# Glycerophosphodiester phosphodiesterase and a nanobody: CDR changes at the interface

Target, glycerophosphodiester phosphodiesterase from a Chloroflexota bacterium: MVSFYHPAIRKLREMEPRLQLGILEGARPLDPARMLREAGADVFSPHWGAMDRALVELVHSAGGAVGTWTVDDDTAVAWCKYCKPDSVFTNRPVEVGQALRS

Starting nanobody, numbered sequentially along the chain shown, as is the target: EVQLQASGGGLVQAGGSLRLSCAASRSSYNLFVGGWYRQAPGKQRELVASIMINGSTIYPDSVKGRFAISRDNAENTVYLQMNSLKPEDTAVYYCNTYNMFNRKFWGQGTQVTVSS

Backbone model:
Amino acid sequence: MVSFYHPAIRKLREMEPRLQLGILEGARPLDPARMLREAGADVFSPHWGAMDRALVELVHSAGGAVGTWTVDDDTAVAWCKYCKPDSVFTNRPVEVGQALRS
Amino acid sequence: EVQLQASGGGLVQAGGSLRLSCAASRSSYNLFVGGWYRQAPGKQRELVASIMINGSTIYPDSVKGRFAISRDNAENTVYLQMNSLKPEDTAVYYCNTYNMFNRKFWGQGTQVTVSS
Repeated sequence: MVSFYHPAIRKLREMEPRLQLGILEGARPLDPARMLREAGADVFSPHWGAMDRALVELVHSAGGAVGTWTVDDDTAVAWCKYCKPDSVFTNRPVEVGQALRS
Repeated sequence: EVQLQASGGGLVQAGGSLRLSCAASRSSYNLFVGGWYRQAPGKQRELVASIMINGSTIYPDSVKGRFAISRDNAENTVYLQMNSLKPEDTAVYYCNTYNMFNRKFWGQGTQVTVSS
């Protein structure tokens, strides 16, 4: 379960201690690890253009995962290869999956 | 809504240089992922260069070391400096960006022709 409305994720965590939860974000935050803790989320899901390698490393150091969106073209794929998120959201799963593995 | 104006193309001898410009008609000031793509006759459009919000750049091997992408945030413009041009670089060059909703926008193409 992912949402741009982070208070809903926090409420879900209070109800479901074991559910995998993610927060969506379009901007590059100053402190992504704090945002995860405050929401009780497991996954930080930035727009790929706002993602950087430092963000991914900060989330990993906090025990979280990165799932980035929406990875559909060559620029986004190349950036993901550099930043090494844990997963991608894509409208082209076969083509993007192959491009990420090459 | 963003409109992009690409310019700077032309005819140049092999080994020469050109500088392309891509000016956004309106700045959302957050449309800083900039890219240049090119399309030669009978080929698919391919990535040439990208610049990320944090200033990191991406180049395919075919242009690495010869092309440099840069951005001027005050002028809301992305540039492509093309050096050591080869006839194989002949193509229509397109710039692009994204808005905060991941919608992609393209400029009009500008023709680059490299003669031997």

Every structure and every effect on binding described here is the output of a structure prediction model, and none has been tested in a laboratory.

## CDR2 at the Trp79 surface

The first mutant carries one swap, I58V, in the binder's CDR2. In the baseline, meaning the best design so far, Ile58 packs on the target's Ala78 and Trp79. What is modeled here is the loss of a single carbon from the side chain, and it is predicted to impair binding to the target. Val58 hardly reaches Ala78 and Trp79, while the binder's Phe32 gains packing on the target's His47. The likely reason is that the smaller side chain offers less nonpolar surface to Trp79. The baseline stays as it was.

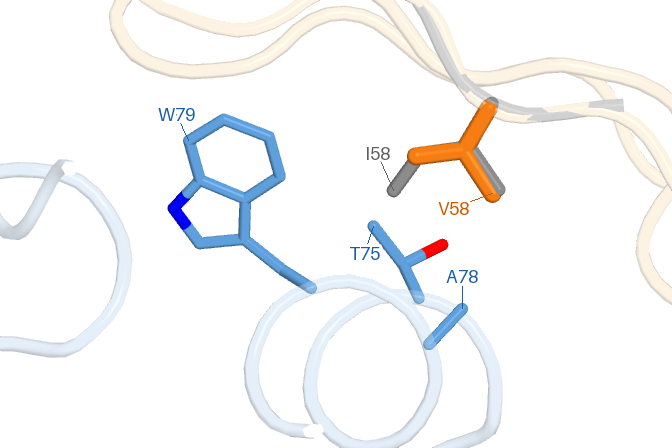
Close-up of I58V beside the target's Thr75, Ala78 and Trp79, with the old side chain in gray, the new one in orange and the target's residues in blue. Only one of the repeated predictions is pictured each time, with dashes for its possible hydrogen bonds; the discussion ignores those that don't recur across predictions.

The next mutant combines F32I in CDR1 with M52F and I58V in CDR2. In the baseline, Phe32 has no lasting contact with the target, Met52 packs on Trp79, and Ile58 packs on Ala78 and Trp79. Looking at the three swaps together, the predicted binding verdict is strongly unfavorable. The model finds no reliable placement for this mutant, so its new contacts cannot be read. I58V alone is predicted to cost less than this, which suggests that F32I, M52F or both add to the loss. The baseline is unchanged.

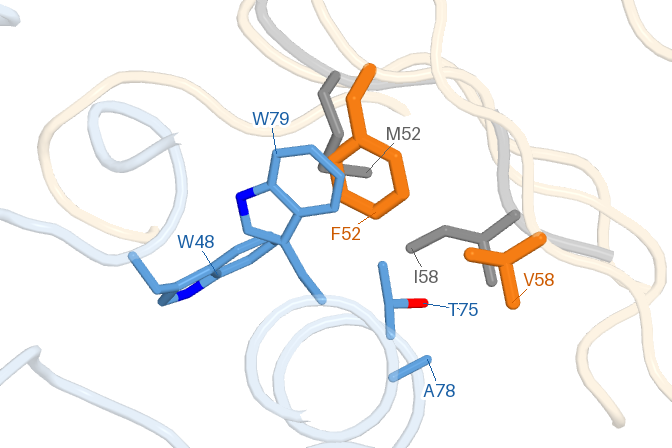
Close-up of M52F and I58V near the target's Trp48, Thr75, Ala78 and Trp79.

## Three CDRs around Trp48 and Asp73

This mutant takes one swap from each CDR: V33K, S50A and Y98L. Val33 packs on the target's Trp48, Ser50 hydrogen-bonds to and packs on Thr75, and Tyr98 packs on Trp48 while hydrogen-bonding to Asp73. Taken together, the three swaps may well bind the target far less tightly than the baseline, by the model's estimate. No trustworthy pose emerges. Alanine and leucine side chains cannot form hydrogen bonds, so losing those to Thr75 and Asp73 probably contributes, though the share of each swap is unknown. The baseline still stands.

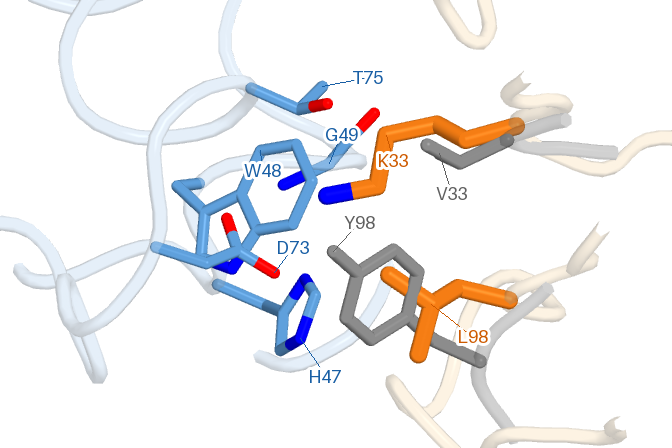
Close-up of V33K and Y98L, laid onto the earlier design's pose, with the target's His47, Trp48, Gly49, Asp73 and Thr75.

Another triple mutant joins M52K in CDR2 to Y98R and N102D in CDR3. Met52 packs on Trp79. Tyr98 has the Trp48 and Asp73 contacts just described. Asn102 packs on His47 and hydrogen-bonds to His47, Trp48 and the backbone of Thr70. What is modeled in this case appears to enhance binding to the target. The Lys52 side chain hydrogen-bonds to the backbone of Trp48 and Met51 and packs on Gly49 and Trp79. Arg98 forms a salt bridge with Asp73, hydrogen-bonds to Thr75, and packs on both Trp48 and Thr75. Asp102, by contrast, sits close to the like-charged Asp73. Ser50 shifts its hydrogen bond from Thr75 to Trp79. A positive arginine facing a negative aspartate is a plausible contributor, but the swaps arrive together and none can be credited alone. All three carry forward into the new baseline.

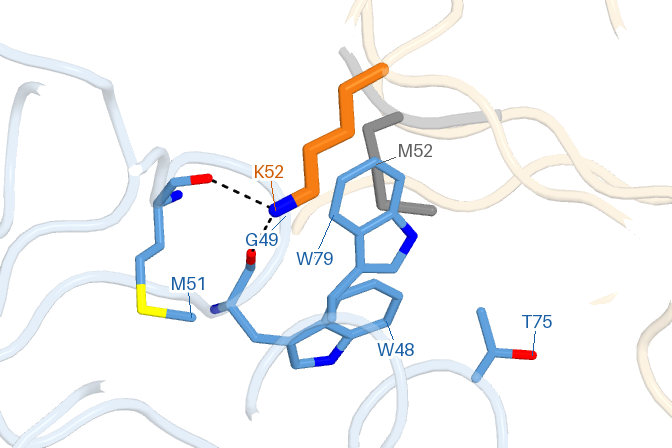
Close-up of M52K with the target's Trp48, Gly49, Met51, Thr75 and Trp79.

## Positions 52, 56 and 98

K52F now replaces the lysine whose side chain hydrogen-bonds to the backbone of the target's Trp48 and Met51 and packs on Gly49 and Trp79. Looking at K52F, the predicted binding verdict is strongly unfavorable. The pose is too uncertain to show what Phe52 touches. Phenylalanine is nonpolar and cannot replace the lysine's hydrogen bonds, which probably explains at least part of the loss. Lys52 remains in the baseline.

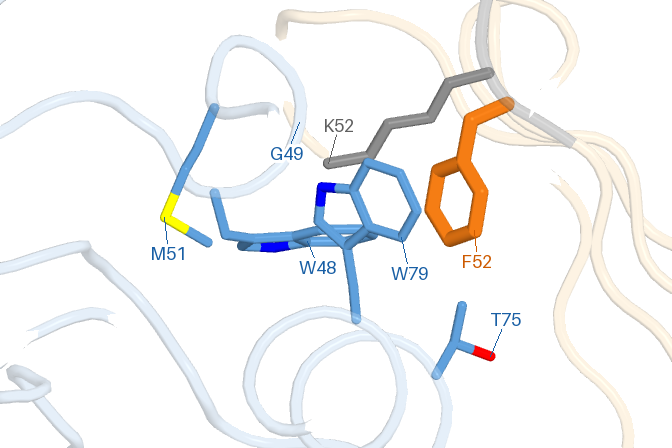
Close-up of K52F with the target's Trp48, Gly49, Met51, Thr75 and Trp79.

The S56Y mutant changes a small CDR2 residue that packs on the target's Trp79 and Tyr82. Taken alone, the S56Y variant may well bind the target far less tightly than the baseline, according to the prediction. The model does not commit to a placement, so there are no contacts to compare. Tyrosine is much larger than serine, and crowding is one possible cause. Ser56 is kept.

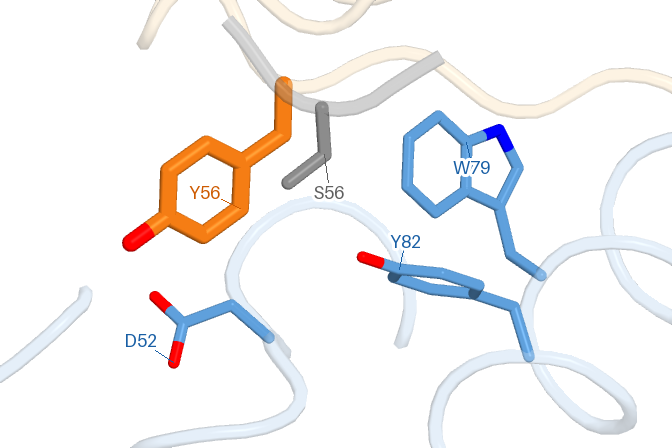
Close-up of S56Y with the target's Asp52, Trp79 and Tyr82.

In CDR3, R98K trades one positively charged residue for another. Arg98 packs on the target's Trp48 and Thr75, forms a salt bridge with Asp73 and hydrogen-bonds to Thr75. What is modeled in this case is a conservative swap, yet it is predicted to impair binding to the target severely. Again the new contacts cannot be resolved. Since lysine keeps the charge, charge alone does not seem to be enough; arginine's greater capacity for hydrogen bonding may matter. Arg98 stays.

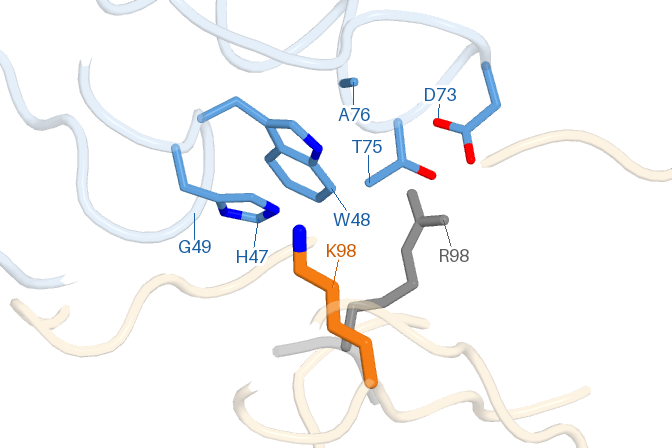
Close-up of R98K, laid onto the earlier design's pose, with the target's His47, Trp48, Gly49, Asp73, Thr75 and Ala76.

Position 56 returns with S56D, replacing the same serine that packs on Trp79 and Tyr82. Looking at S56D, the predicted binding verdict is favorable. Asp56 keeps both packing contacts and adds a hydrogen bond to the target's Tyr82. Elsewhere, the binder's Phe32 gains packing on Ala50, while Leu47 loses its packing on Thr75. The added polar contact is the likely reason for the gain. S56D joins the baseline.

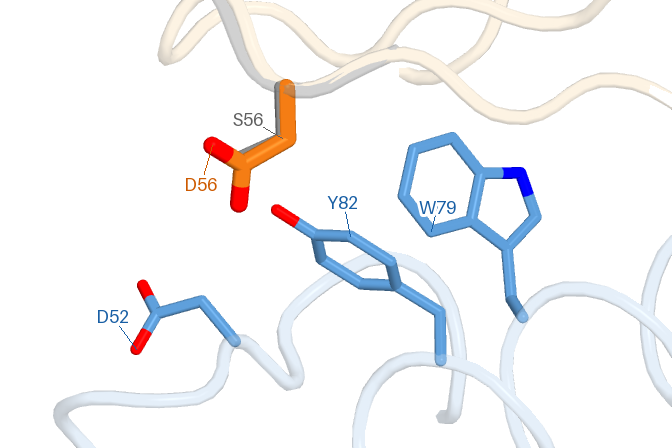
Close-up of S56D with the target's Asp52, Trp79 and Tyr82.

## CDR positions in combination

One mutant combines T57I in CDR2 with R98A and M100S in CDR3. Thr57 makes only glancing contact with the target's Trp79 and Tyr82, and Met100 is similarly marginal against Gly26 and His47. Arg98 packs on Trp48 and holds its salt bridge with Asp73. Taken together, these swaps may well bind the target far less tightly than the baseline, the model suggests. It gives no dependable pose. Alanine has no charge to pair with Asp73, so R98A probably accounts for some of the damage, but the other two swaps cannot be cleared. The baseline keeps Thr57, Arg98 and Met100.

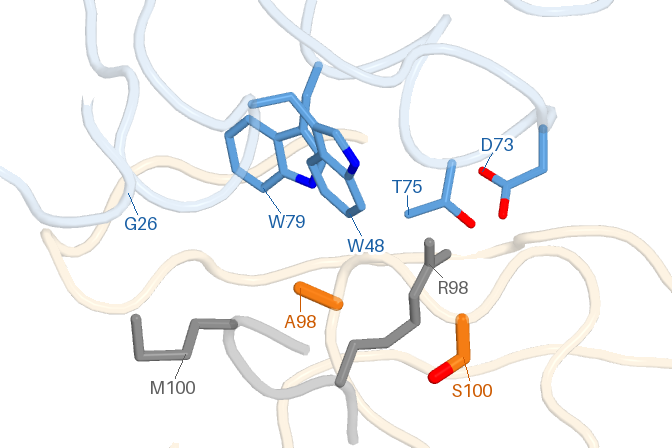
Close-up of R98A and M100S, laid onto the earlier design's pose, with the target's Gly26, Trp48, Asp73, Thr75 and Trp79.

The following mutant pairs F32Y in CDR1 with I51L and T57E in CDR2. Phe32 packs on the target's Gly49 and Ala50, Ile51 lies at the edge of Trp79, and Thr57 has weak contact with Trp79 and Tyr82. What is modeled in this case is predicted to impair binding to the target by a wide margin. With no settled pose and three swaps made at once, the contacts do not explain the result. None of the swaps is carried forward.

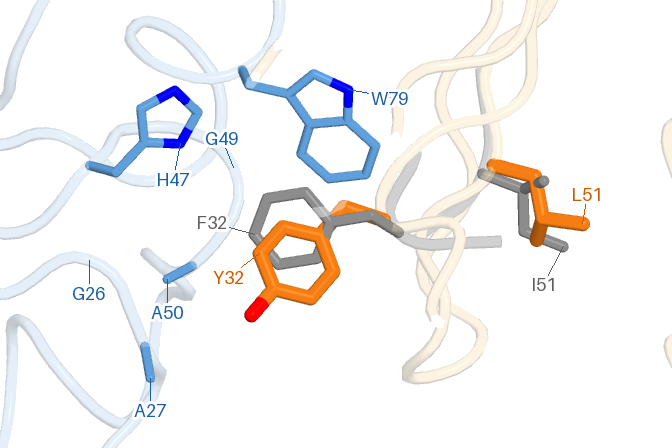
Close-up of F32Y and I51L with the target's Gly26, Ala27, His47, Gly49, Ala50 and Trp79.

I51P, K52L and D102T form another triple mutant. Ile51 only skims Trp79, Lys52 has its hydrogen bonds to the backbone of Trp48 and Met51, and Asp102 hydrogen-bonds to the target's His47. Looking at this set, the predicted binding verdict is strongly unfavorable. Where the new side chains settle is unclear. Leucine, like phenylalanine, cannot replace the hydrogen bonds of Lys52, which may be part of the reason; the effects of I51P and D102T remain mixed in. The baseline is retained.

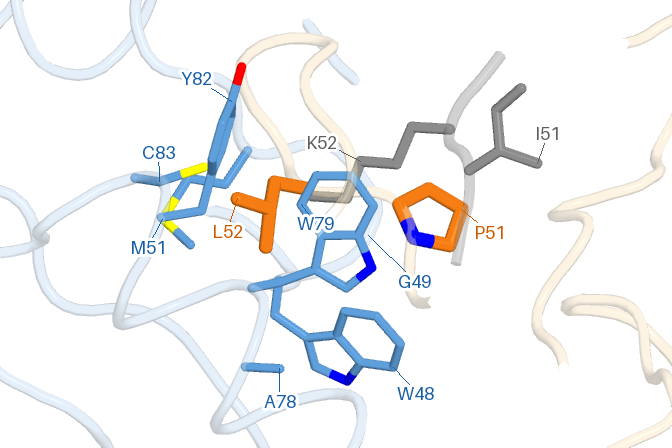
Close-up of I51P and K52L, laid onto the earlier design's pose, with the target's Trp48, Gly49, Met51, Ala78, Trp79, Tyr82 and Cys83.

## Positions 52 and 102

K52F appears again, this time in a baseline that contains Asp56. Lys52 has the same contacts as before: side-chain hydrogen bonds to the backbone of Trp48 and Met51, and packing on Gly49 and Trp79. Taken alone, the K52F variant may well bind the target far less tightly than the baseline, by prediction. Here the pose can be read. Phe52 packs on Trp79 only, Ser50 loses its hydrogen bond to and packing on Trp79, and Phe32 loses Ala50. Stacking more nonpolar surface on Trp79 apparently does not repay the lost polar contacts. Lys52 stays.

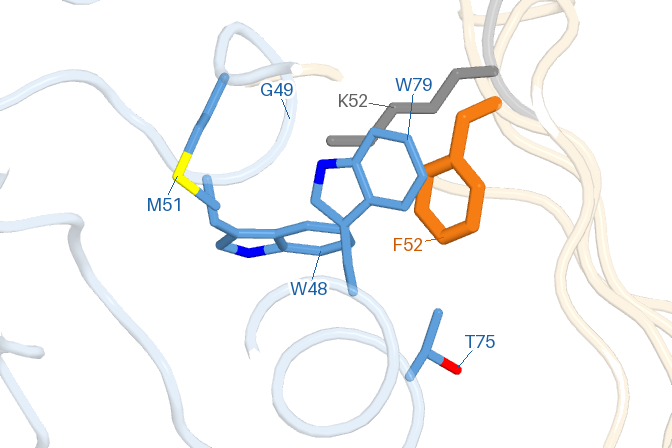
Close-up of K52F, in the design with Asp56, beside the target's Trp48, Gly49, Met51, Thr75 and Trp79.

D102P isolates a CDR3 position whose aspartate hydrogen-bonds to the target's His47. What is modeled in this case is predicted to impair binding to the target greatly. The prediction offers no firm placement for Pro102. Proline's side chain is nonpolar and cannot keep that hydrogen bond, a likely contributor to the loss. Asp102 is kept.

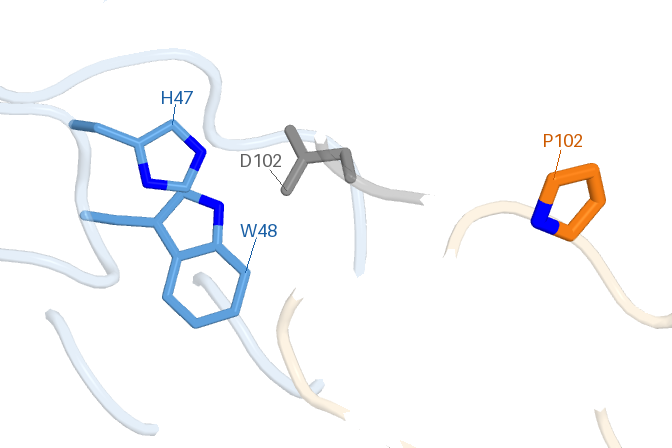
Close-up of D102P, laid onto the earlier design's pose, with the target's His47 and Trp48.

K52G removes the side chain of Lys52 altogether, and with it the means to reach the backbone of Trp48 and Met51. Looking at K52G, the predicted binding verdict is unfavorable, though less severely so than for K52F in the same baseline. Gly52 just grazes Trp79. Phe32 gains packing on His47, and Arg98 gains a hydrogen bond to and packing on Thr75. These gains apparently do not make up for the missing lysine contacts. The baseline does not change.

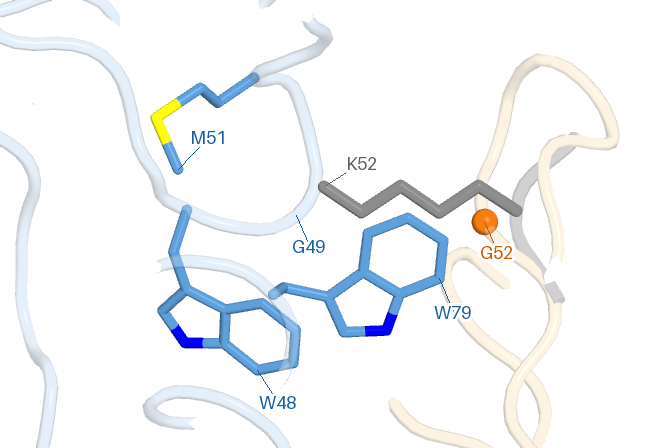
Close-up of K52G with the target's Trp48, Gly49, Met51 and Trp79.

## CDR1 and the outer edge of CDR2

G34V adds a nonpolar side chain in CDR1, at a glycine with no lasting contact with the target. Taken alone, the G34V variant may well bind the target more tightly than the baseline, the model predicts. Val34 makes no steady target contact either. Leu47 regains packing on Thr75, while Phe32 loses Gly49 and Ala50. These mixed changes do not explain the gain; an effect within the binder itself is possible but not shown. G34V enters the baseline.

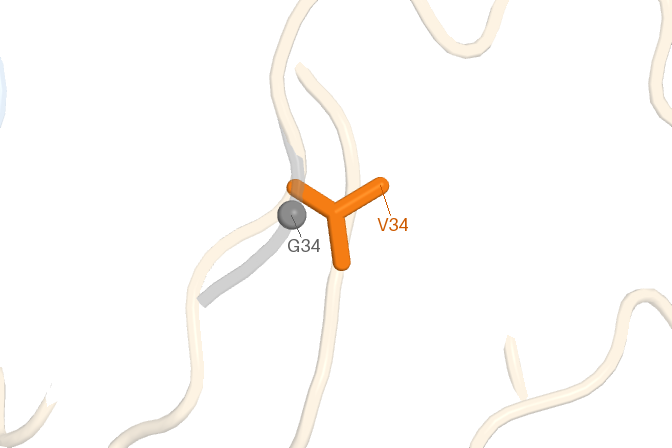
Close-up of G34V in the binder's CDR1, with no target residue close enough to be drawn.

The next mutant brings together S50H and I58Y in CDR2 and D102E in CDR3. Ser50 hydrogen-bonds to and packs on Trp79, Ile58 packs on Ala78, Trp79 and Tyr82, and Asp102 lies near the like-charged Asp73. What is modeled in this case is predicted to impair binding to the target heavily. No pose is firm enough to interpret. All three new side chains are larger than the old ones, so crowding is possible, but the swaps cannot be separated. The baseline is left alone.

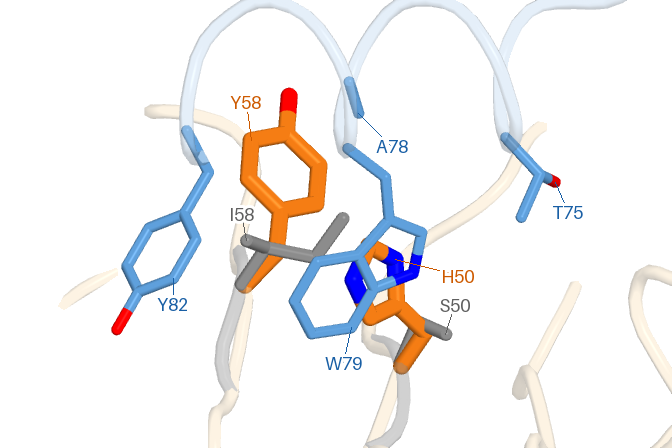
Close-up of S50H and I58Y, laid onto the earlier design's pose, with the target's Thr75, Ala78, Trp79 and Tyr82.

F32L, I58T and R98T touch all three CDRs. Phe32 now has no steady target contact, Ile58 packs on Ala78, Trp79 and Tyr82, and Arg98 packs on Trp48 and bridges to Asp73. Looking at the trio, the predicted binding verdict is unfavorable. Leu32 only brushes Gly49, Thr58 keeps Trp79 alone, and Thr98 keeps Trp48 but not the salt bridge. Losing the charge opposite Asp73 and nonpolar surface at position 58 probably both contribute. The baseline holds.

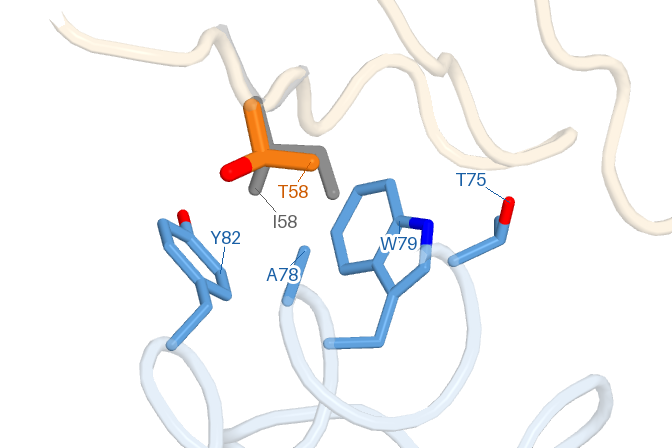
Close-up of I58T with the target's Thr75, Ala78, Trp79 and Tyr82.

I58H tests the same isoleucine, with its packing on Ala78, Trp79 and Tyr82, by itself. Taken alone, the I58H variant may well bind the target far less tightly than the baseline, by the model's reckoning. His58 still packs on Ala78 and Trp79 but loses Tyr82, while Asp102 gains a hydrogen bond to and packing on His47. Histidine is more polar than isoleucine and may suit this nonpolar patch poorly, though the contact changes look small for so large a drop. Ile58 is retained.

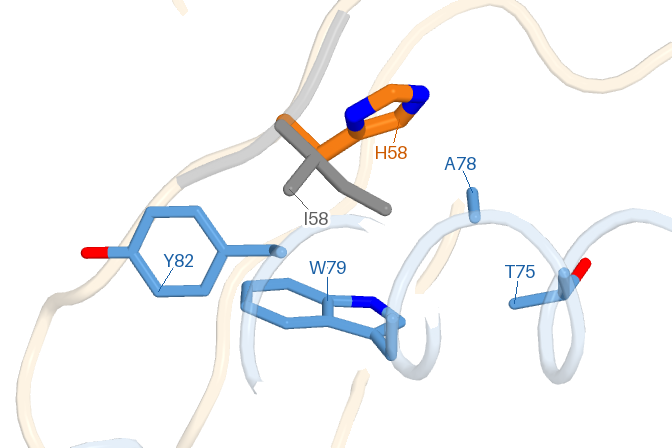
Close-up of I58H with the target's Thr75, Ala78, Trp79 and Tyr82.

## The resulting complex

The best design is therefore the baseline carrying G34V, M52K, S56D, Y98R and N102D. It is predicted to bind far better than the starting nanobody, and the model is confident in its interface.

Best design: EVQLQASGGGLVQAGGSLRLSCAASRSSYNLFVVGWYRQAPGKQRELVASIKINGDTIYPDSVKGRFAISRDNAENTVYLQMNSLKPEDTAVYYCNTRNMFDRKFWGQGTQVTVSS

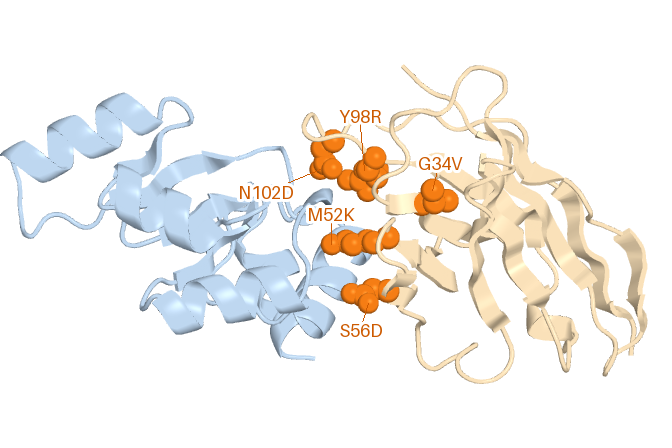
The whole final complex, with the target in pale blue, the binder in pale orange and the side chains that differ from the start shown as orange spheres.

## What this target wants from a binder

The predictions favor a binder that covers the target's Trp48 and Trp79 while answering the polar and charged groups around them. At position 52 they favor a long, positively charged side chain: lysine reaches the backbone of Trp48 and Met51, and both phenylalanine and glycine lose ground when tested alone. At position 56 they favor aspartate, which can hydrogen-bond to Tyr82, over serine and especially over the bulky tyrosine.

Position 58 calls for isoleucine against Ala78, Trp79 and Tyr82. Valine and histidine are each predicted to be worse alone, and threonine and tyrosine appear only in losing combinations. Position 98 favors arginine, facing Asp73 and Trp48. Even lysine is a poor substitute in the model, so matching the charge is not sufficient. Lys104 adds a second salt bridge with Asp73.

Other lessons are less certain. Aspartate at position 102 arrives with two other swaps and sits near the like-charged Asp73, so its own benefit is unproven, but proline there is predicted to be costly. Val33 and Ser50 contact the tryptophans in the final model, and their replacements fail only in company. Valine at position 34 is favored without any target contact to explain it.

What the predictions advise against is exchanging the polar reach of Lys52 for nonpolar bulk, enlarging position 56 to tyrosine, trimming or polarizing Ile58, and removing the positive charge opposite Asp73.